Reading the interface between a minibinder and a Caulobacter zinc-binding domain

The surface our binder covers is made of two helical stretches and a short loop, with histidines and small nonpolar patches set among charged side chains. It belongs to a chemoreceptor zinc-binding domain-containing protein from Caulobacter.

Target sequence: MWIGGGFGNRSETKLSQNSPMFEPEGLAMDFLEHAHQHTLIRETLGAAISEQRSFDARELKSDRLCPTGCWLHGEGSRRWAGNHAFLNLLEAHREFHLRAGEVAELAQRGATVEAQRALRNGTPFAHALADLNAAFRRMKAAASVAA

The binder is a 65-residue minibinder that lays two helices against this surface.

Starting sequence: QNLDFLPKEERYRVIEYRYAIALLGDLYAEAQKVKKDKSLSEEQKKEKLQMIKDSAELIIKNALQ

Predicted complex (target, then binder):
């Protein structure tokens, strides 16, 4: 699972080693897998905050470093330019990383309780994750129609 | 299904629960497709179904926070 380089030498991203994640379009399981991996970011970030592990918020804030981001800004953009579901996914993914990075920045500054609170349901971060998951579902449906 | 009458935090919680339920439905449908996919070996089916199960459990765990 990819979580950026800010988690010290903890177990690195299995997501970056799962090469099938970037298989050609039309793989519905790939979009559900992308959604799963972003939900895992919430759990992994929460654990790192609770254990006060070091991490790099800048990498988490980037929407270009995770496997989903690589696809969105590469092959995905070439394949789905102008598609409304794709554009929504791109925006929701950027927003998710922005909010995740803000939580990570709180933790980096030592505001541990505030960072933990920012990950709970009902927060802007949790809303961004929910919006991203809805965007994956819409993109999955759009990809199915095009196939 | 306008949620504007709720405070922002409660609105976010309702939306989050709705999306979790929708994702669980998608995972259930995907599991049924995997079970019926004749191009997959039994080992491939087992691996895919385990990944789906792990995803569903994670979605439920996060919805309870």
């Amino acid at each position: 699972m990819w979580i950026g380089g800010g988690f010290g030498n903890r177990s690195e991203t299995k997501l970056s080693q799962n090469s099938p994640m970037f298989e050609p379009e039309g793989l519905a399981m790939d979009f559900l897998e992308h959604a799963h991996q972003h939900t895992l970011i919430r759990e992994t970030l929460g654990a790192a905050i609770s254990e006060q592990r070091s991490f790099d918020a800048r990498e988490l804030k980037s929407d270009r470093l995770c496997p989903t981001g690589c696809w969105l800004h590469g092959e995905g953009s070439r394949r789905w330019a102008g598609n409304h579901a794709f554009l929504n996914l791109l925006e929701a993914h950027r927003e998710f990383h922005l909010r995740a990075g803000e939580v990570a920045e709180l933790a980096q500054r030592g505001a541990t309780v505030e960072a933990q609170r920012a990950l709970r349901n009902g927060t802007p971060f949790a809303h961004a994750l929910a919006d991203l998951n809805a965007a994956f579902r819409r993109m999955k449906a759009a990809a199915s129609v095009a196939a | 299904q306008n949620l504007d009458f709720l405070p922002k935090e409660e609105r976010y919680r309702v939306i989050e629960y709705r999306y979790a339920i929708a994702l669980l439905g998608d995972l259930y449908a995907e599991a049924q497709k995997v079970k019926k996919d004749k191009s997959l070996s039994e080992e491939q089916k087992k691996e895919k179904l385990q990944m789906i199960k792990d995803s569903a459990e994670l979605i439920i765990k996060n919805a309870l926070q």

Every structure and binding verdict here is computed from a model of the complex, not measured. Each step edits the baseline, meaning the best design so far, and is judged against it.

Problem 1. Is the Y12H variant predicted to bind the target worse than the starting design?

Solution. Yes, it is predicted to be worse. Y12, on the binder's first helix, rests against target G122, T123 and H127, where the loop meets a helix. With histidine there, the binder has no reliable modelled position. The smaller, more polar ring may cover this patch less well. We keep tyrosine.

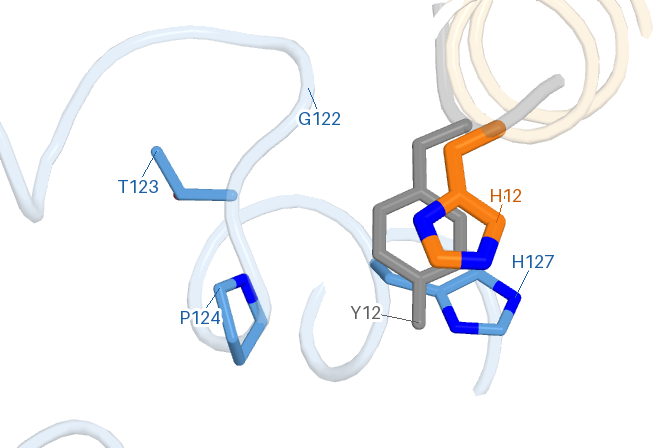
Y12H beside target G122, T123 and H127, with the old side chain gray, the new one orange and target residues blue. Only one of the repeated predictions is pictured each time, with dashes for its possible hydrogen bonds; the text follows the consensus of the predictions, so the two can differ.

Problem 2. How would you rate M51R with L64K as a modification to predicted binding?

Solution. Highly beneficial, most likely. On the second helix, M51 lies against target M29, whereas R51 forms a salt bridge with target E33. Binder position 64 only grazes target N121, as either leucine or lysine. Elsewhere, binder E16 gains a hydrogen bond to the backbone of target H127. Pairing arginine with an acid is an attractive explanation, but the edits arrive together, so neither can take the credit. Both enter the baseline.

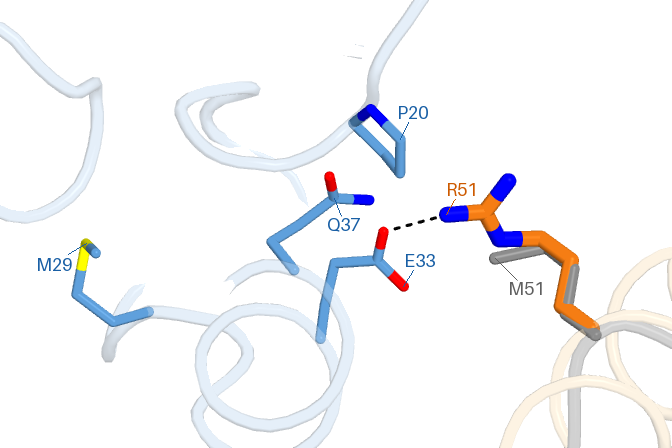
M51R with target M29, E33 and Q37.

Problem 3. How would you describe the impact of D26L with L27R?

Solution. Strongly negative for predicted binding. Binder D26 forms a salt bridge with target R137, and binder L27 has a nonpolar partner in target L32. The variant cannot be placed with confidence. One edit removes the charge that matches an arginine and the other puts a charge beside a leucine, so either could be responsible. Neither is kept.

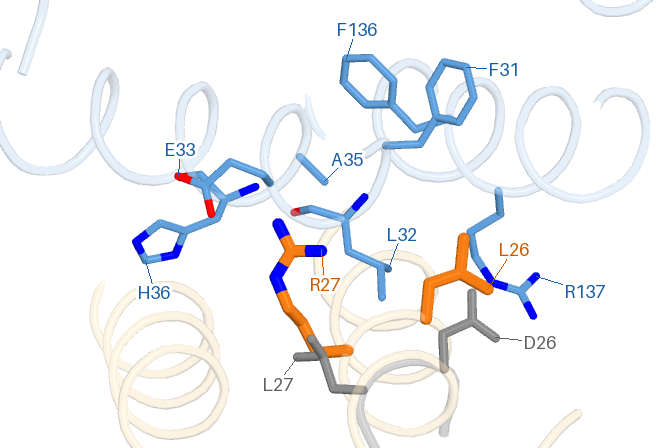
D26L and L27R overlaid on the baseline pose, near target L32, H36 and R137.

Problem 4. Does S55Q impair binding to the target?

Solution. Yes, predicted binding is badly impaired. S55, on the second helix, sits against target H36 and hydrogen-bonds to it. No trustworthy arrangement emerges with glutamine. It can also make hydrogen bonds, but its polar group lies farther from the backbone, perhaps where it finds no partner. Serine stays.

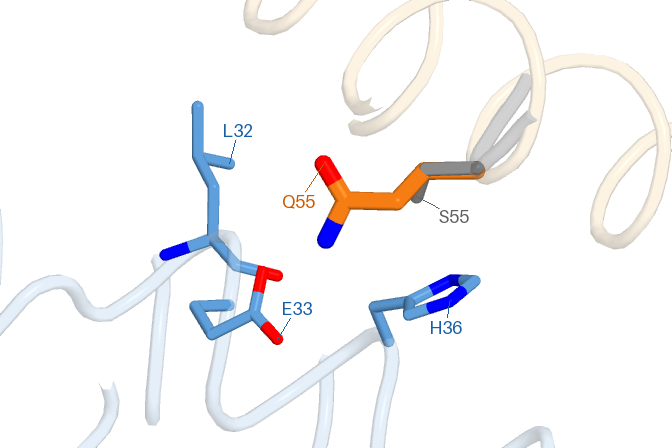
S55Q overlaid on the baseline pose, near target L32, E33 and H36.

Problem 5. A basic question: what does A22L do to affinity?

Solution. It sharply reduces predicted affinity. A22, on the first helix, tucks against target R137, the arginine that pairs with binder D26. The leucine variant's placement is uncertain, so we can only infer that a branched side chain crowds a space suited to a methyl group. We retain alanine.

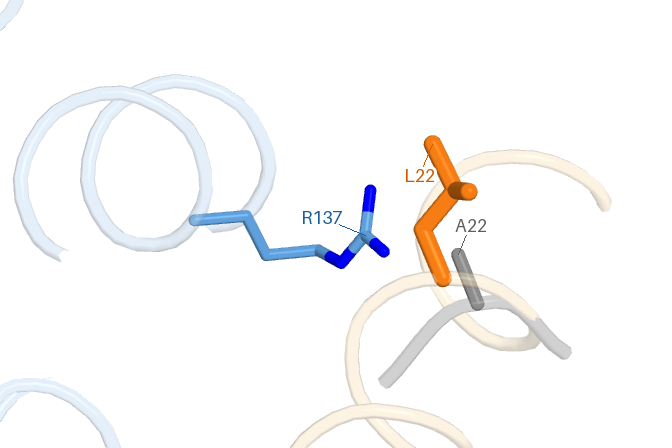
A22L overlaid on the baseline pose, beside target R137.

Problem 6. Could you tell me whether I15V with E16F is likely to hurt the interaction?

Solution. Yes, it is predicted to hurt a great deal. Binder I15 leans on target H127. Binder E16 lies against target N121, A126 and A130 and hydrogen-bonds to the backbone of G122 and H127. The edited binder finds no convincing position. Valine offers less packing surface, and a phenylalanine side chain cannot make those hydrogen bonds, but this step cannot separate the effects. Both edits are dropped.

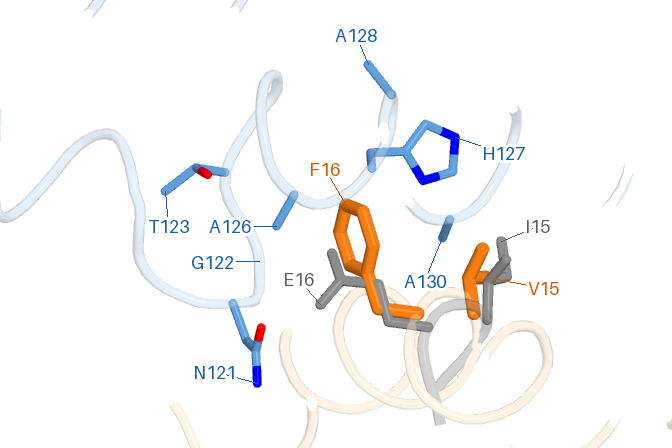
I15V and E16F overlaid on the baseline pose, near target N121, G122, A126, H127 and A130.

Problem 7. Is the D26W variant worse at binding than the baseline?

Solution. Yes, it is predicted to be far worse, and its geometry is unresolved. Tryptophan is bulky and uncharged, so it cannot reproduce the salt bridge to target R137. Together with step 3, this suggests that the charge matters, although size may contribute here. Binder D26 remains.

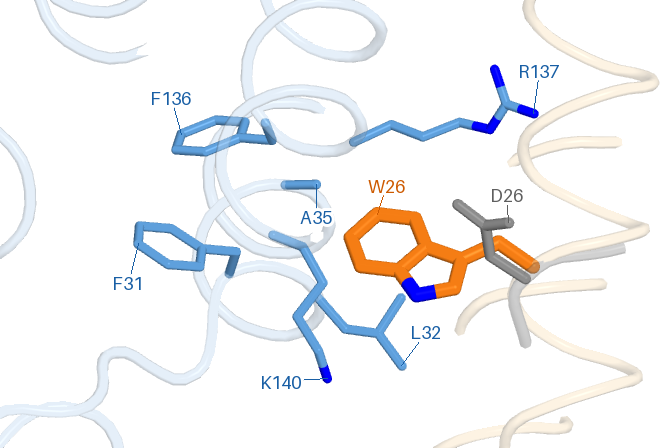
D26W among target L32, F136, R137 and K140.

Problem 8. How would you rate Y12F as a modification to binding?

Solution. Very harmful, by prediction. Phenylalanine keeps the ring that meets target G122, T123 and H127 and lacks only the hydroxyl, yet the model yields no dependable complex. With histidine also faring poorly, the site seems to prefer tyrosine's combination of reach and polar tip. The baseline contacts show no hydrogen bond from that hydroxyl to the target, so its role is unexplained. Tyrosine stays.

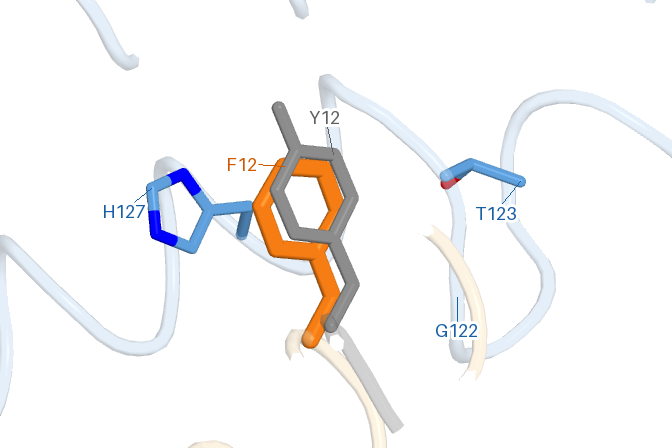
Y12F beside target G122, T123 and H127.

Problem 9. How would you describe the impact of R51K with L58F?

Solution. The expected effect on binding is large and negative. Binder R51 pairs with target E33, while binder L58 nestles among target H36, T39, L40 and E43. The new contacts cannot be read reliably. Lysine keeps the charge but has less reach, and a rigid ring may fit poorly where leucine sits. We cannot apportion the loss, and we keep neither edit.

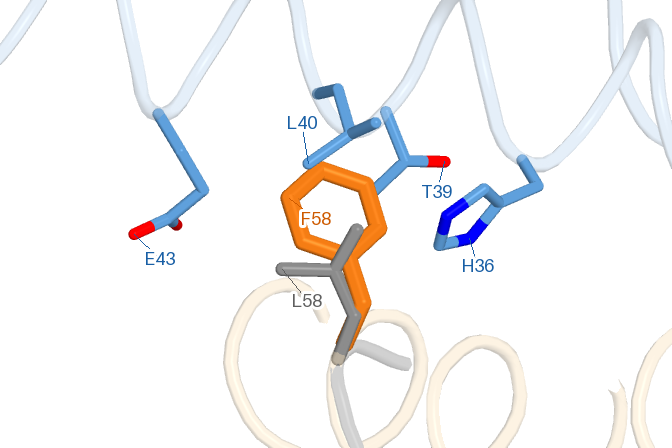
L58F overlaid on the baseline pose, among target H36, T39, L40 and E43.

Problem 10. Does Q65W impair binding to the target?

Solution. Yes, modelled binding is severely impaired. Q65, at the binder's tail, only brushes target R42, E43, R120 and N121. Tryptophan settles against R42, as aromatic rings often do with arginine, so the contacts do not explain the loss. A plausible new contact does not guarantee a better design. Glutamine is retained.

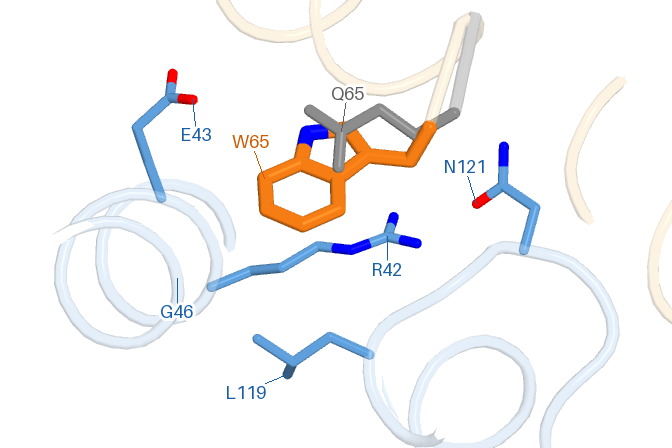
Q65W with target R42, E43 and N121.

Problem 11. Put simply, what does E16F alone do to affinity?

Solution. It greatly reduces computed affinity and leaves the binder's position in doubt. This isolates one edit from step 6: E16F is damaging without I15V, whose own effect remains unknown. Glutamate can accept hydrogen bonds from the target backbone at G122 and H127, and a ring probably sacrifices these while crowding the site. Binder E16 stays.

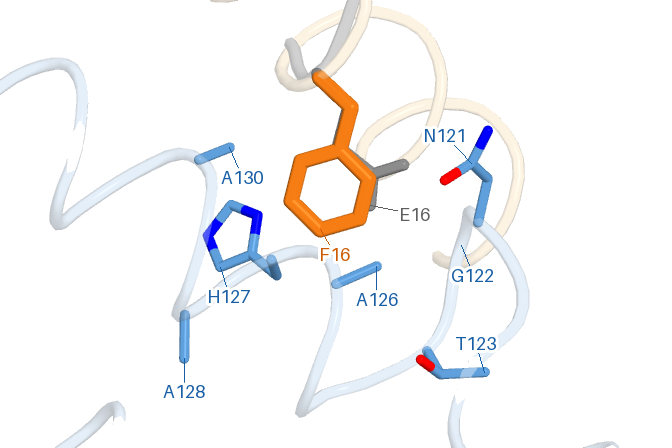
E16F overlaid on the baseline pose, near target N121, G122, A126, H127 and A130.

Problem 12. Could you say whether E9D is likely to hurt the interaction?

Solution. Yes, the prediction is that it hurts badly. E9, early in the first helix, rests on G122 in the target loop. The aspartate variant has no well-defined placement. Because the charge is unchanged and the side chain is one carbon shorter, reach or aspartate's weaker preference for helices may be at issue. We keep glutamate.

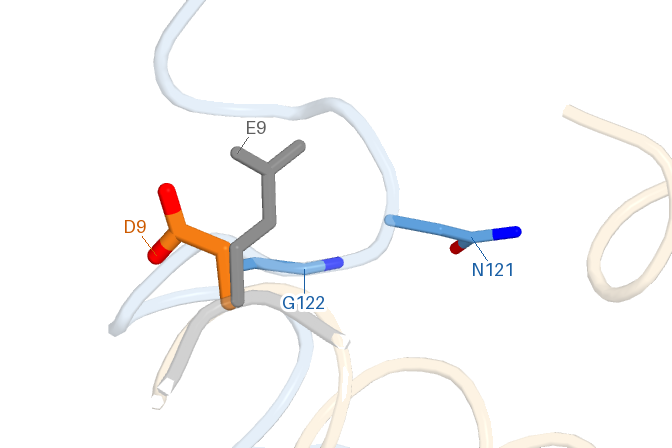
E9D overlaid on the baseline pose, beside target N121 and G122.

Problem 13. Is the Y19D variant worse at binding than the baseline?

Solution. No, it is predicted to be better. Y19, on the first helix, covers target A130 and A134. Aspartate gives up that packing and sits near target D131, a like charge, so the local contacts do not account for the gain. Elsewhere, the backbone of binder A22 gains a hydrogen bond to target R137, which suggests that removing the ring may let the helix settle differently. Y19D joins the baseline.

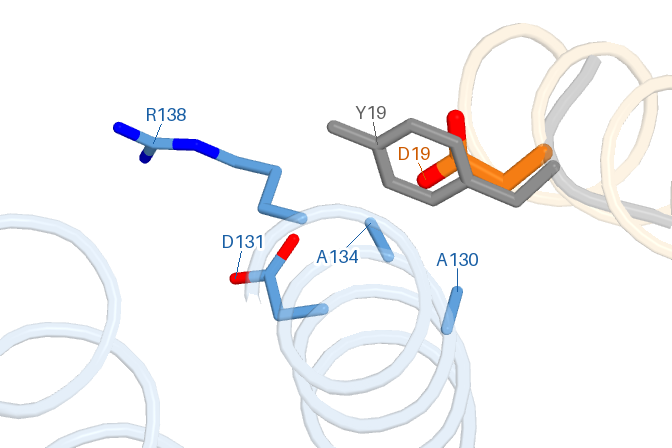
Y19D with target A130, D131 and A134.

Problem 14. How would you rate E9L as a modification to binding?

Solution. It is expected to be very harmful. Leucine only skims target G122, where glutamate makes fuller contact, and a new hydrogen bond between binder N62 and target E43 does not compensate. Leucine suits helices well, so helix preference cannot explain both this result and E9D. Glutamate's length and polar end may be needed together. The edit is dropped.

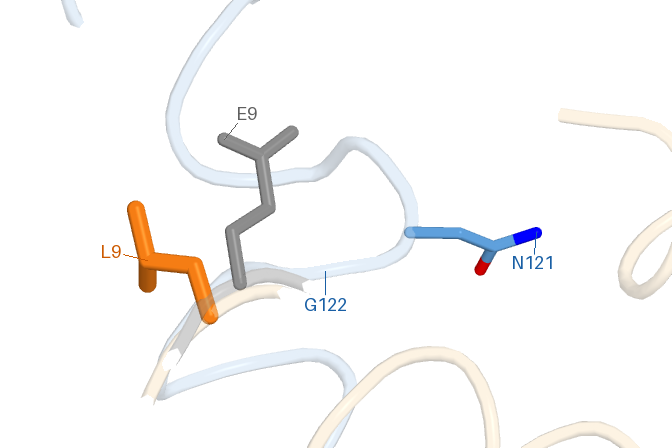
E9L beside target N121 and G122.

Problem 15. How would you describe the impact of E9P with D26N?

Solution. Strongly negative for computed binding, with no credible bound arrangement. Proline removes the glutamate that meets target G122 and may disturb the helix. Asparagine keeps roughly aspartate's shape but lacks the charge for a salt bridge with target R137. Both readings agree with earlier steps, though neither is isolated here. The baseline stands.

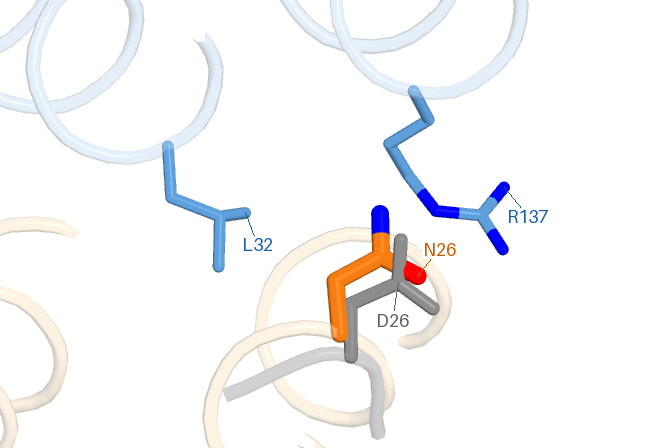
D26N overlaid on the baseline pose, near target L32 and R137.

Problem 16. Does S55F impair binding to the target?

Solution. No, it improves predicted binding. Serine's hydrogen bond to target H36 disappears, but phenylalanine spreads across target A35, H36 and T39. Recall the glutamine of step 4: this patch apparently has room for a larger residue, but favors a flat nonpolar ring over a flexible amide.

The wider interface shifts too. Binder E16 now presses against target H127, and binder E30 gains a salt bridge with target K140. Meanwhile, binder A22, L58 and N62 lose their packing against target R137, H36 and T39, respectively. S55F enters the baseline.

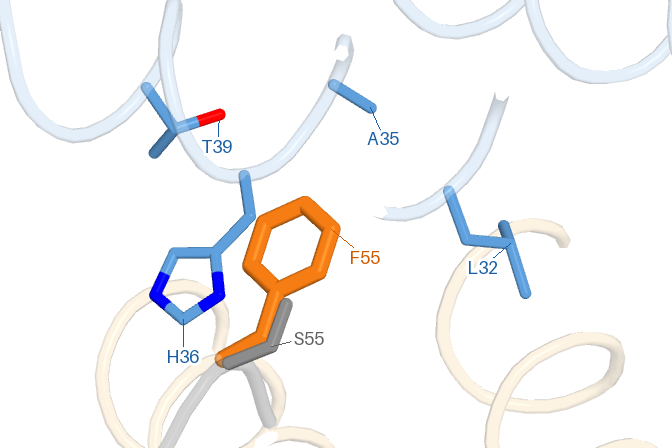
S55F among target L32, A35, H36 and T39.

Problem 17. In plain terms, what does R51H with A63S do to affinity?

Solution. It leaves predicted affinity about the same. In this baseline, binder R51 forms a salt bridge with target E33 and both touches and hydrogen-bonds to target H36. Histidine lies against both residues and hydrogen-bonds to each. Binder position 63 stays at the fringe of target N121, and binder E30 loses its salt bridge with target K140. Histidine may be an adequate substitute, though the paired edits could mask each other. Neither is adopted.

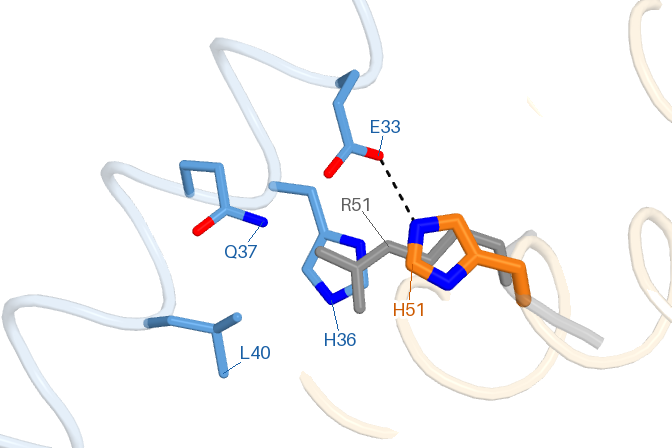
R51H with target E33, H36, Q37 and L40.

The best design is therefore the one from step 16, carrying Y19D, M51R, S55F and L64K. It is predicted to bind far better than the start, and its interface is modelled with confidence.

Final sequence: QNLDFLPKEERYRVIEYRDAIALLGDLYAEAQKVKKDKSLSEEQKKEKLQRIKDFAELIIKNAKQ

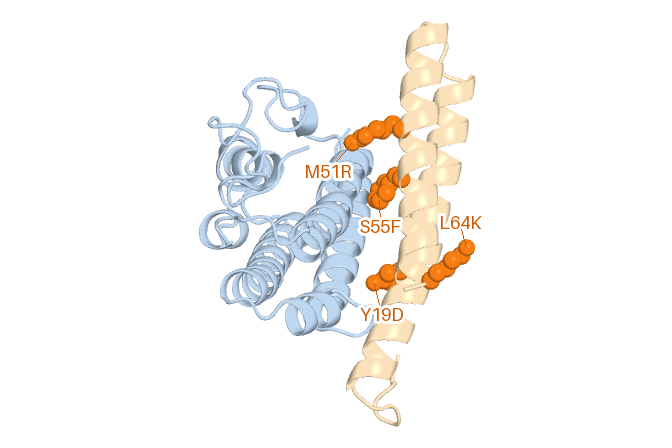
The whole final complex, with the target pale blue, the binder pale orange and side chains that differ from the start as orange spheres.

So what does this target want from a binder? Around the target loop and H127, the predictions favor glutamate at binder position 9, tyrosine at 12 and a glutamate at 16 that hydrogen-bonds to the target backbone. Facing target R137, they favor a small residue at binder position 22 and an acidic one at 26. At position 19 they prefer aspartate to tyrosine, although nothing shows that the charge itself helps.

On the second helix, they favor an aromatic ring at 55 over target A35, H36 and T39. Position 51 appears suited to a side chain that can pair with target E33, either arginine or perhaps histidine, though arginine's gain is seen only alongside L64K. The binder leucines at 27 and 58 supply nonpolar packing and seem worth keeping, again on evidence from paired edits.

The predictions disfavor bulk at binder position 22, replacing the acids at 9, 16 or 26, glutamine at 55 and tryptophan at 65. They also advise caution with conservative swaps beside the target loop, where losing a single carbon or hydroxyl carries a large predicted cost.